A phenylalanine on an exposed strand, with a tyrosine and a methionine close by, marked the site chosen on the thiamine biosynthesis protein ThiS from Planctomycetaceae. The binder was a nanobody.

Target sequence: MPRVCFTPNLQKLIEIHEYSVQGETVAAALDEVFARQPELRSYILDDQKRLRRHINIFLDGELARGTEPLKTPVGMDTEIYVMQALSGG

Starting nanobody: QVQLVESGGGLVQAGGSLRLSCAASGSTDGTIFVGWYRQAPGKQRELVAAIVGKDYLDYADSVKGRFTISRDNAKNTVYLQMNSLKPGDTAVYYCNLWRRLRGISENYWGQGTQVTVSS

The two are predicted to dock like this:
């Protein structure tokens, strides 16, 4: 099952920071996490349900590229890391 | 079990440079994140530089262009090169390593090294 893990600077805001999920995209995986921890949504997504500009998604250690990281497909063994980026100007 | 030991801190005049080292003992297999945090008196600890995953580098706006994070995997050591230091960089600097190995996440902190920048 894919896993969603939150990096240290987000972990201080949440009790559970690793989740096993069944979603086939980053968005679907995050929706499973938000169903279990609704308060996380506002730290990760804006009011338009877009990824906040300071949030980076890494898939198996590599930054998810492109204009729509949330649509990126994930496989059965994918590790999804959610990180608050430092630079955001 | 991983133990992190920071070194290289000290007193330096504004405009000067320091290089911090974070030596890791024990296995660092599964490392996802290595970062440098700092905490000034009366302030919250803040992340200033990080290596995420394989080689993604990230820096706080306040240090971008002045600080460089790097690592030497053969020595299990992470460095923070700090140039053009300002009094506002005065803080205790902490090394942090987060790893995930066999489904277990582990988060390690060093004891910190003091950096003091005088005018």

All structures and outcomes were computed rather than measured, so every effect on binding is a prediction. Numbering is sequential along each chain.

The phenylalanine, target Phe58, lay against Val52 and Tyr56 of the binder's CDR2, while binder Asp58 held the target loop at Leu86. In CDR1, Ile32 and Phe33 met target Tyr81 and Pro8, respectively. In CDR3, Trp98 covered the target from Cys5 to Pro8, and Arg100 reached target Glu18 and Glu79.

## Round 1: Positions 52, 59 and 100

Together, p.Val52Ser, p.Tyr59Glu and p.Arg100Ser left predicted binding about level, and the start remained the running best. Binder Ser100 replaced the salt bridges to target Glu18 and Glu79 with a hydrogen bond to target Arg3. Arginine had placed a like charge near Arg3, so relief of that repulsion may have compensated. Binder Ser52 kept valine's contacts, and position 59 stayed peripheral.

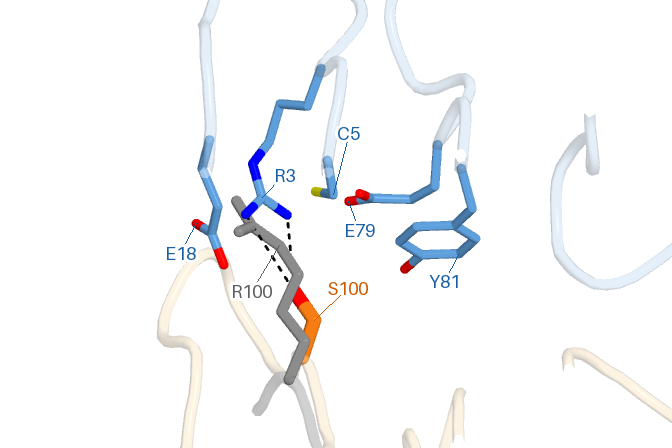
The p.Arg100Ser substitution beside target Arg3, Glu18 and Glu79, with the old side chain gray, the new one orange and target residues blue. The close-ups each come from a single predicted structure, whose polar contacts are dashed; only those that persist from model to model count as bonds in the text.

## Round 2: Positions 32, 98 and 100

The substitutions p.Ile32Phe, p.Trp98Phe and p.Arg100Phe brought no clear predicted change and were set aside. Binder Phe32 still met target Tyr81, but the smaller ring at 98 lost target Phe6 and Thr7. Binder Phe100 lay across target Cys5, Glu18, Glu79 and Tyr81, perhaps making up in packing what it lost in charge pairing.

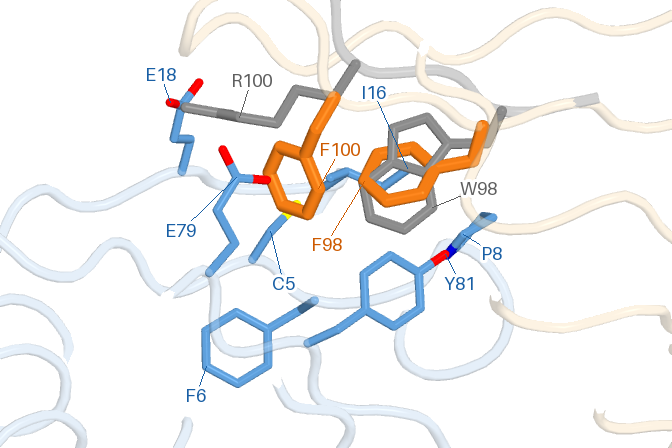
The p.Trp98Phe and p.Arg100Phe substitutions near target Cys5, Pro8, Glu18 and Tyr81.

## Round 3: Position 56

Alone, p.Tyr56Leu produced a predicted loss. The tyrosine had hydrogen-bonded to target Asn56 and rested on target Phe58 and Leu63. The variant could not be placed reliably, but leucine probably lacked the reach and flat surface of the ring.

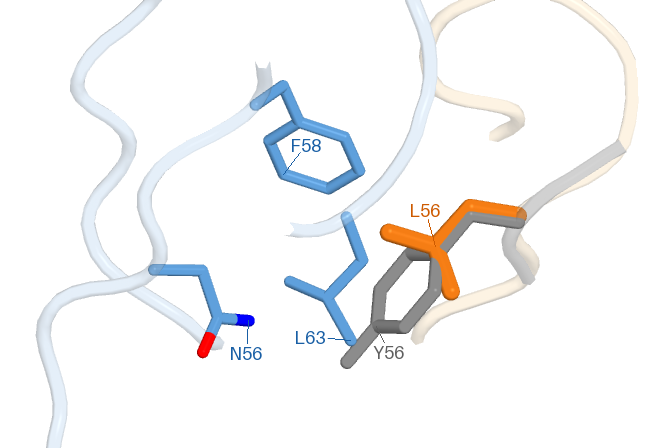
The p.Tyr56Leu variant laid onto the earlier pose, with target Asn56, Phe58 and Leu63.

## Round 4: Positions 58, 100 and 103

Combining p.Asp58Leu, p.Arg100Tyr and p.Gly103Leu gave a predicted loss and no dependable pose. Leucine could not reproduce aspartate's hydrogen bond to the backbone of target Leu86, nor tyrosine the salt bridges of arginine. Binder Gly103 had made no lasting contact. The share of each substitution was unresolved.

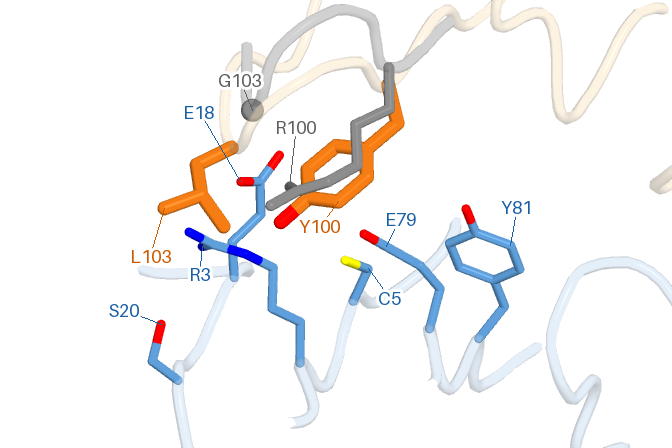
The p.Arg100Tyr and p.Gly103Leu substitutions on the earlier pose, near target Arg3, Glu18, Ser20 and Glu79.

## Round 5: Position 100

The charge reversal p.Arg100Glu led to a predicted loss. The binding geometry was uncertain, but an acid would have faced target Glu18 and Glu79, and their repulsion plausibly outweighed any attraction to target Arg3.

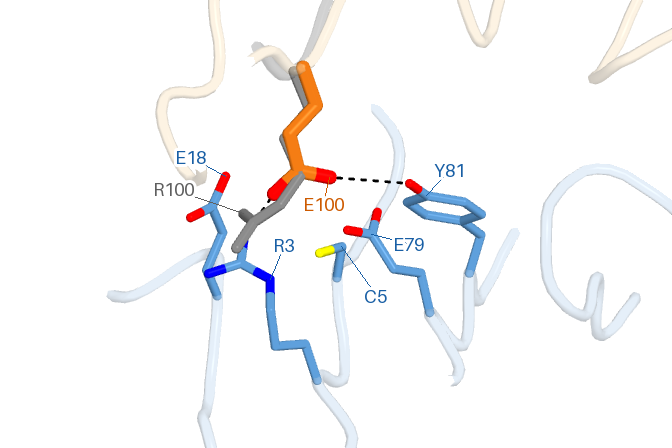
The p.Arg100Glu substitution among target Arg3, Glu18 and Glu79.

## Round 6: Positions 32, 58 and 98

With p.Ile32Met, p.Asp58His and p.Trp98Ile came a predicted loss. The original residues had engaged target Tyr81, Leu86 and the Cys5 to Pro8 stretch, respectively. With these separate regions altered at once and no trustworthy pose, no single cause could be assigned.

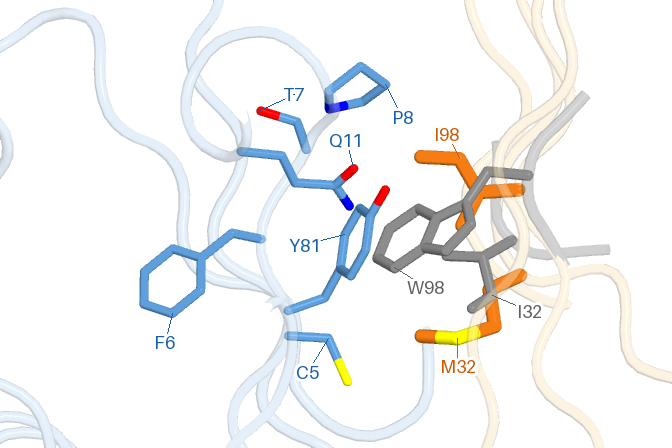
The p.Trp98Ile and p.Ile32Met substitutions with target Cys5 to Pro8 and Tyr81.

## Round 7: Positions 33, 52 and 98

Predicted binding held roughly steady after p.Phe33Met, p.Val52Leu and p.Trp98Val, which were not kept. The nanobody adopted a different pose, its residue 33 moving from target Pro8 to Met83, while its Leu52 and Val98 only grazed the surface. The result therefore said little about tolerance within the original pose.

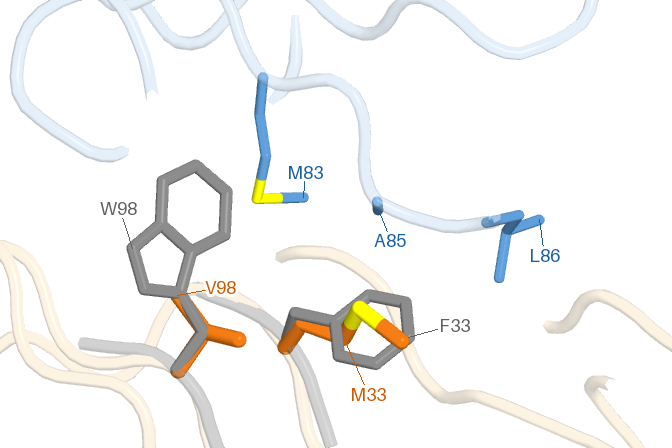
The p.Trp98Val and p.Phe33Met substitutions near target Met83, Ala85 and Leu86, with the old binder laid onto the new pose.

## Round 8: Positions 52, 56 and 105

The set p.Val52Thr, p.Tyr56Asp and p.Ser105His incurred a predicted loss and left the pose in doubt. Polar and charged groups presumably suited the hydrophobic patch of target Phe58, Leu63 and Met83 poorly. Replacing the serine that hydrogen-bonded to target Glu18 may also have contributed.

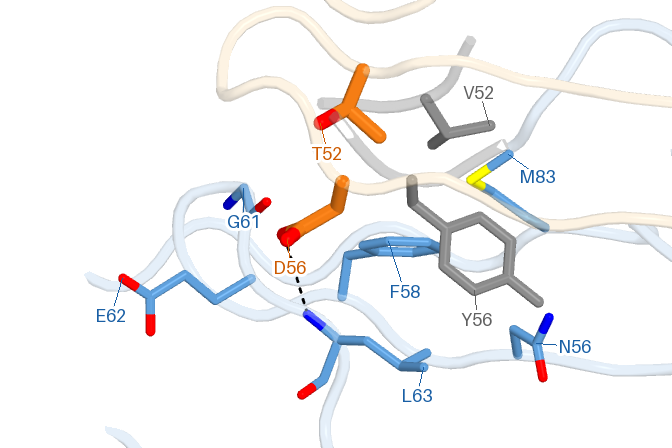
The p.Tyr56Asp and p.Val52Thr substitutions beside target Asn56, Phe58, Leu63 and Met83.

## Round 9: Positions 59, 96 and 107

Introducing p.Tyr59Arg, p.Asn96Ser and p.Asn107Tyr made little predicted difference, so the start was retained. All three positions had been at the fringe of the interface. Binder Tyr107 gained a hydrogen bond to target Gln11, and binder Tyr56 reached target Met83, without net benefit. Hydrogen bonds at an exposed rim often add little because water competes for them.

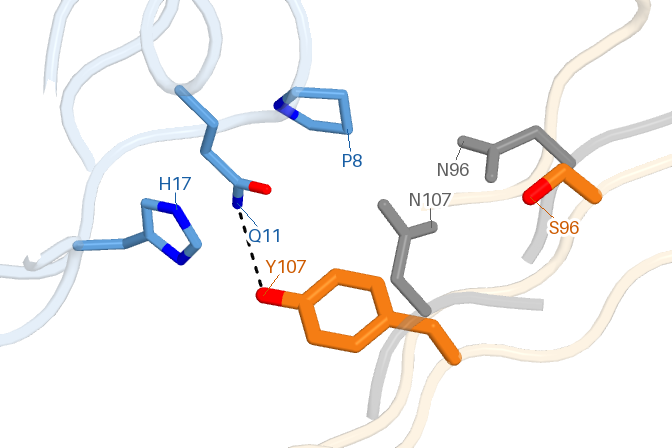
The p.Asn107Tyr and p.Asn96Ser substitutions near target Pro8, Gln11 and His17.

## Round 10: Positions 52, 56 and 58

For p.Val52Tyr, p.Tyr56Phe and p.Asp58Leu, the outcome was a predicted loss, with no well-defined complex. The groups that had hydrogen-bonded to target Asn56 and Leu86 were both removed, and tyrosine may have crowded the space valine occupied against target Phe58 and Met83.

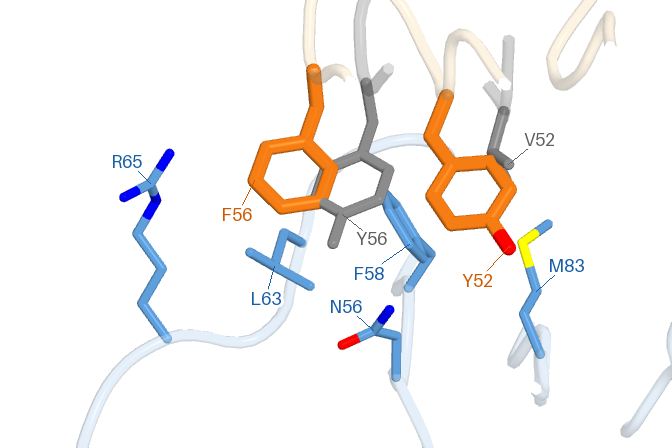
The p.Val52Tyr and p.Tyr56Phe substitutions with target Asn56, Phe58, Leu63 and Met83.

## Round 11: Position 100

Tested singly, p.Arg100Tyr caused a predicted loss and gave no reliable pose. Removal of the salt bridges to target Glu18 and Glu79 seemed only a partial explanation, since serine and phenylalanine had been tolerated here. Their accompanying substitutions, or tyrosine's extra hydroxyl, may have made the difference.

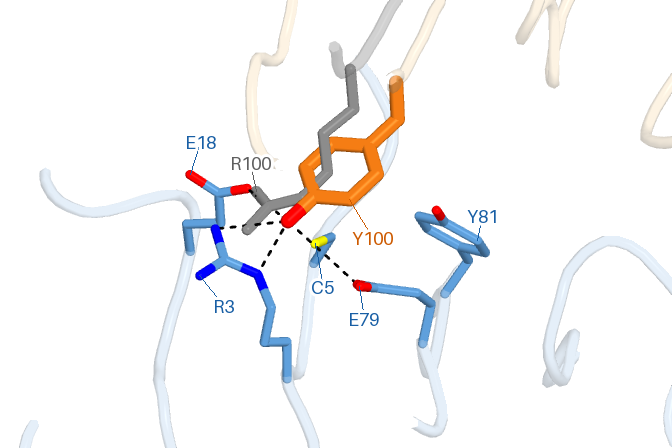
The p.Arg100Tyr substitution beside target Cys5, Glu18, Glu79 and Tyr81.

## Round 12: Positions 32, 53 and 56

Together, p.Ile32Phe, p.Gly53Leu and p.Tyr56Phe yielded a predicted gain and became the running best. Binder Phe32 stayed on target Tyr81, and binder Leu53 lay against target Phe58, Gly61 and Tyr81. Binder Phe56 gave up the hydrogen bond to target Asn56 but covered Met83 as well as Phe58 and Leu63. Broader nonpolar contact apparently outweighed losses in CDR3, where Trp98 left target Thr7 and Ser105 released target Glu18.

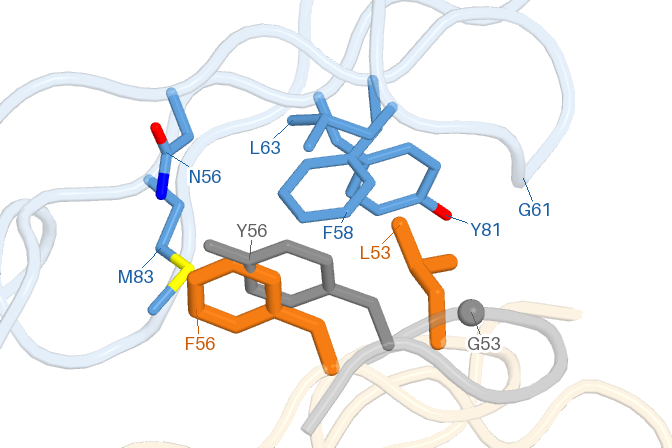
The p.Tyr56Phe and p.Gly53Leu substitutions among target Phe58, Gly61, Leu63, Tyr81 and Met83.

## Round 13: Positions 53, 54 and 55

The reversion p.Leu53Gly, with p.Lys54Tyr and p.Asp55Gly, brought a predicted gain, and all three were carried forward. Where lysine had brushed target Gly61, binder Tyr54 lay along the target's Asp60 to Glu62 loop, hydrogen-bonding to the Asp60 backbone and pairing main chain to main chain with Gly61. Binder Gly55 made no steady contact but may have eased the turn.

The leucine's packing disappeared, though binder Phe32 now reached target Thr7 and Phe58. Target Met83 gained binder Phe33 as a partner while losing binder Phe56 and Asp58.

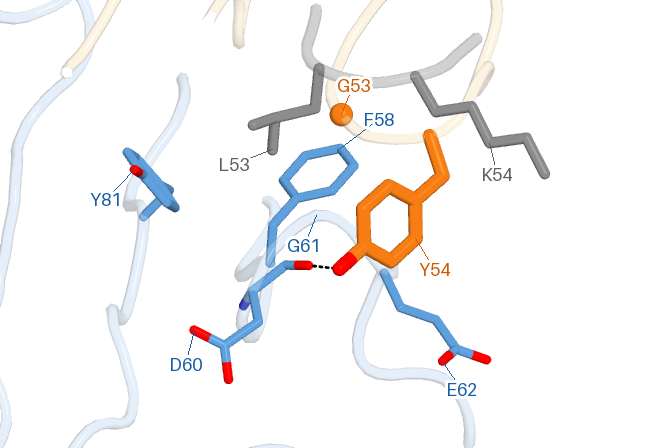
The p.Lys54Tyr and p.Leu53Gly substitutions beside target Phe58, Asp60, Gly61 and Glu62.

## Round 14: Positions 56, 58 and 59

Applying p.Phe56Lys, p.Asp58Glu and p.Tyr59Glu resulted in a large predicted loss and an unsettled pose. Lysine replaced the ring on target Phe58 and Leu63 with a charge. Glutamate, although still acidic, may have been too long to preserve aspartate's hydrogen bonds to target Leu86 and Ser87.

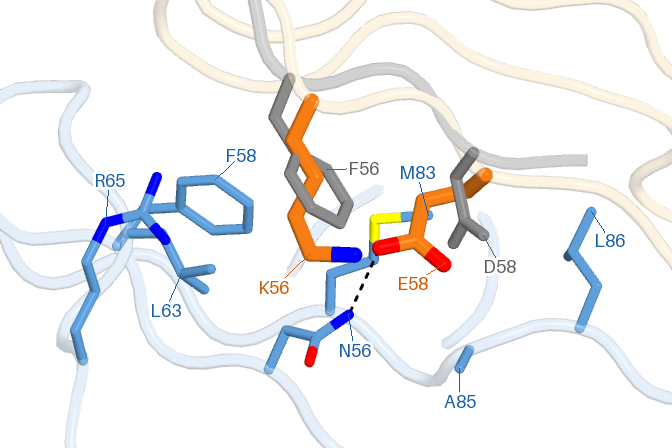
The p.Asp58Glu and p.Phe56Lys substitutions near target Phe58, Leu63 and Leu86.

## Round 15: Positions 50, 54 and 100

The variant carrying p.Ala50Phe, p.Tyr54Thr and p.Arg100Asp showed a large predicted loss and could not be positioned with confidence. It added bulk near target Leu86, removed the ring from the target's Gly61 loop and put an acid by target Glu18 and Glu79. Any of these could have contributed.

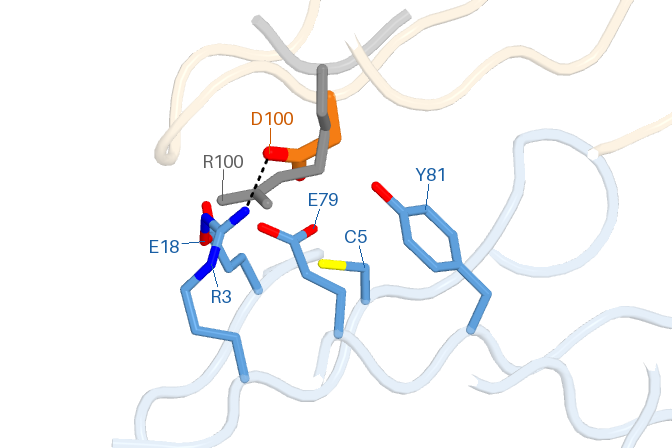
The p.Arg100Asp substitution with target Arg3, Glu18 and Glu79.

## Round 16: Position 33

By itself, p.Phe33Leu delivered a large predicted gain and became the running best. Leucine rested on target Met83, as phenylalanine had, and binder Asp61 gained a hydrogen bond to the backbone of target Gly88. The smaller side chain may have let the nanobody seat better, but the contacts did not explain the size of the effect.

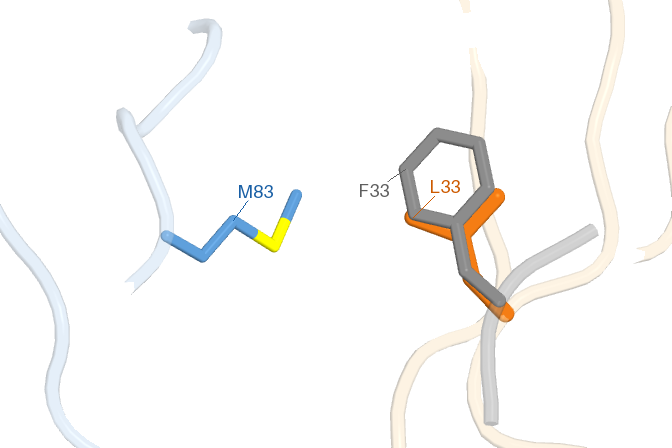
The p.Phe33Leu substitution beside target Met83.

## Round 17: Positions 32, 56 and 58

After p.Phe32Arg, p.Phe56Thr and p.Asp58Thr, a large loss was predicted, and no convincing pose emerged. Two binder rings on target Phe58 were gone, along with the aspartate that held target Leu86. Stripping the hydrophobic centre was a likely cause, though it was not isolated.

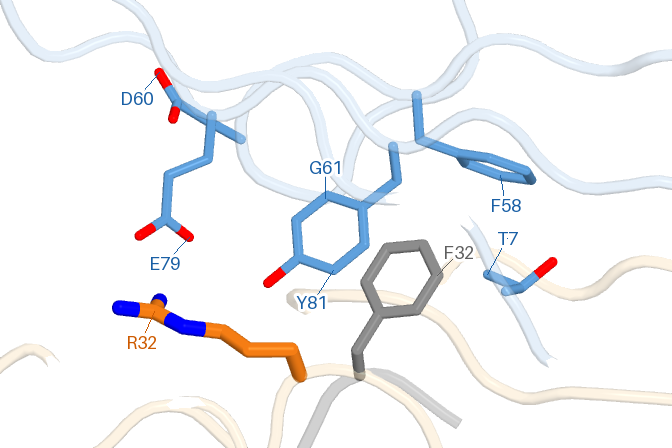
The p.Phe32Arg substitution near target Thr7, Phe58 and Tyr81.

## Round 18: Positions 33, 50 and 105

Combining p.Leu33Val, p.Ala50Val and p.Ser105Trp produced a large predicted loss. Binder Val33 no longer reached target Met83, which binder Val50 only skimmed. Binder Trp105 exchanged serine's hydrogen bond to target Glu18, present again in the running best, for packing on target Cys5, Ile16 and Tyr81. It may have displaced its neighbours, since binder Trp98 lost target Thr7 and Tyr81, and binder Arg100 lost target Cys5.

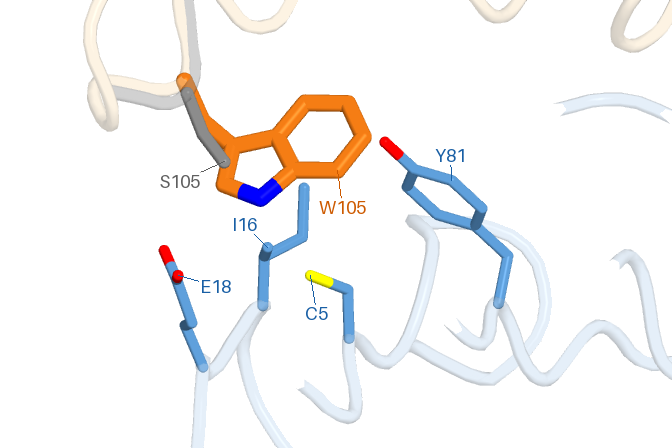
The p.Ser105Trp substitution among target Cys5, Ile16, Glu18 and Tyr81.

## The resulting interface

The best design overall came from round 16. It carried p.Ile32Phe, p.Phe33Leu, p.Lys54Tyr, p.Asp55Gly and p.Tyr56Phe, with a confidently modelled interface and a large predicted gain over the start.

Final nanobody: QVQLVESGGGLVQAGGSLRLSCAASGSTDGTFLVGWYRQAPGKQRELVAAIVGYGFLDYADSVKGRFTISRDNAKNTVYLQMNSLKPGDTAVYYCNLWRRLRGISENYWGQGTQVTVSS

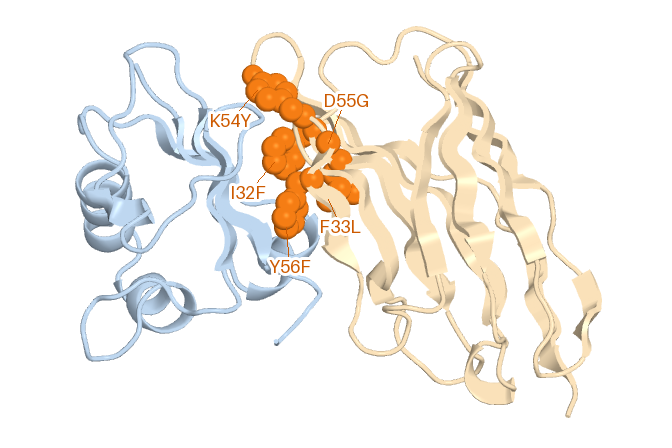
The whole final complex, with the target pale blue, the binder pale orange and side chains that differ from the start as orange spheres.

The predictions favoured a hydrophobic cover over target Phe58, Leu63, Tyr81 and Met83, built from aromatic rings at binder positions 32 and 56, a compact residue at 52 and leucine at 33. That leucine was the only gain traced to a single substitution. Around this centre, the preferred binder laid Tyr54 along the target's Gly61 loop and Trp98 over target Thr7 and Pro8. Its Asp58, with framework Leu47, Asp61 and Lys64, held the target from Leu86 to Gly88. Its Arg100 paired with target Glu18 and Glu79, although serine or phenylalanine sufficed in some combinations.

The predictions disfavoured an acid or tyrosine at binder position 100 and leucine at 56. On the weaker evidence of combined substitutions, they also argued against charged or small polar residues at 56, any tested replacement of binder Asp58, and shortening residue 33 while enlarging residues 50 and 105.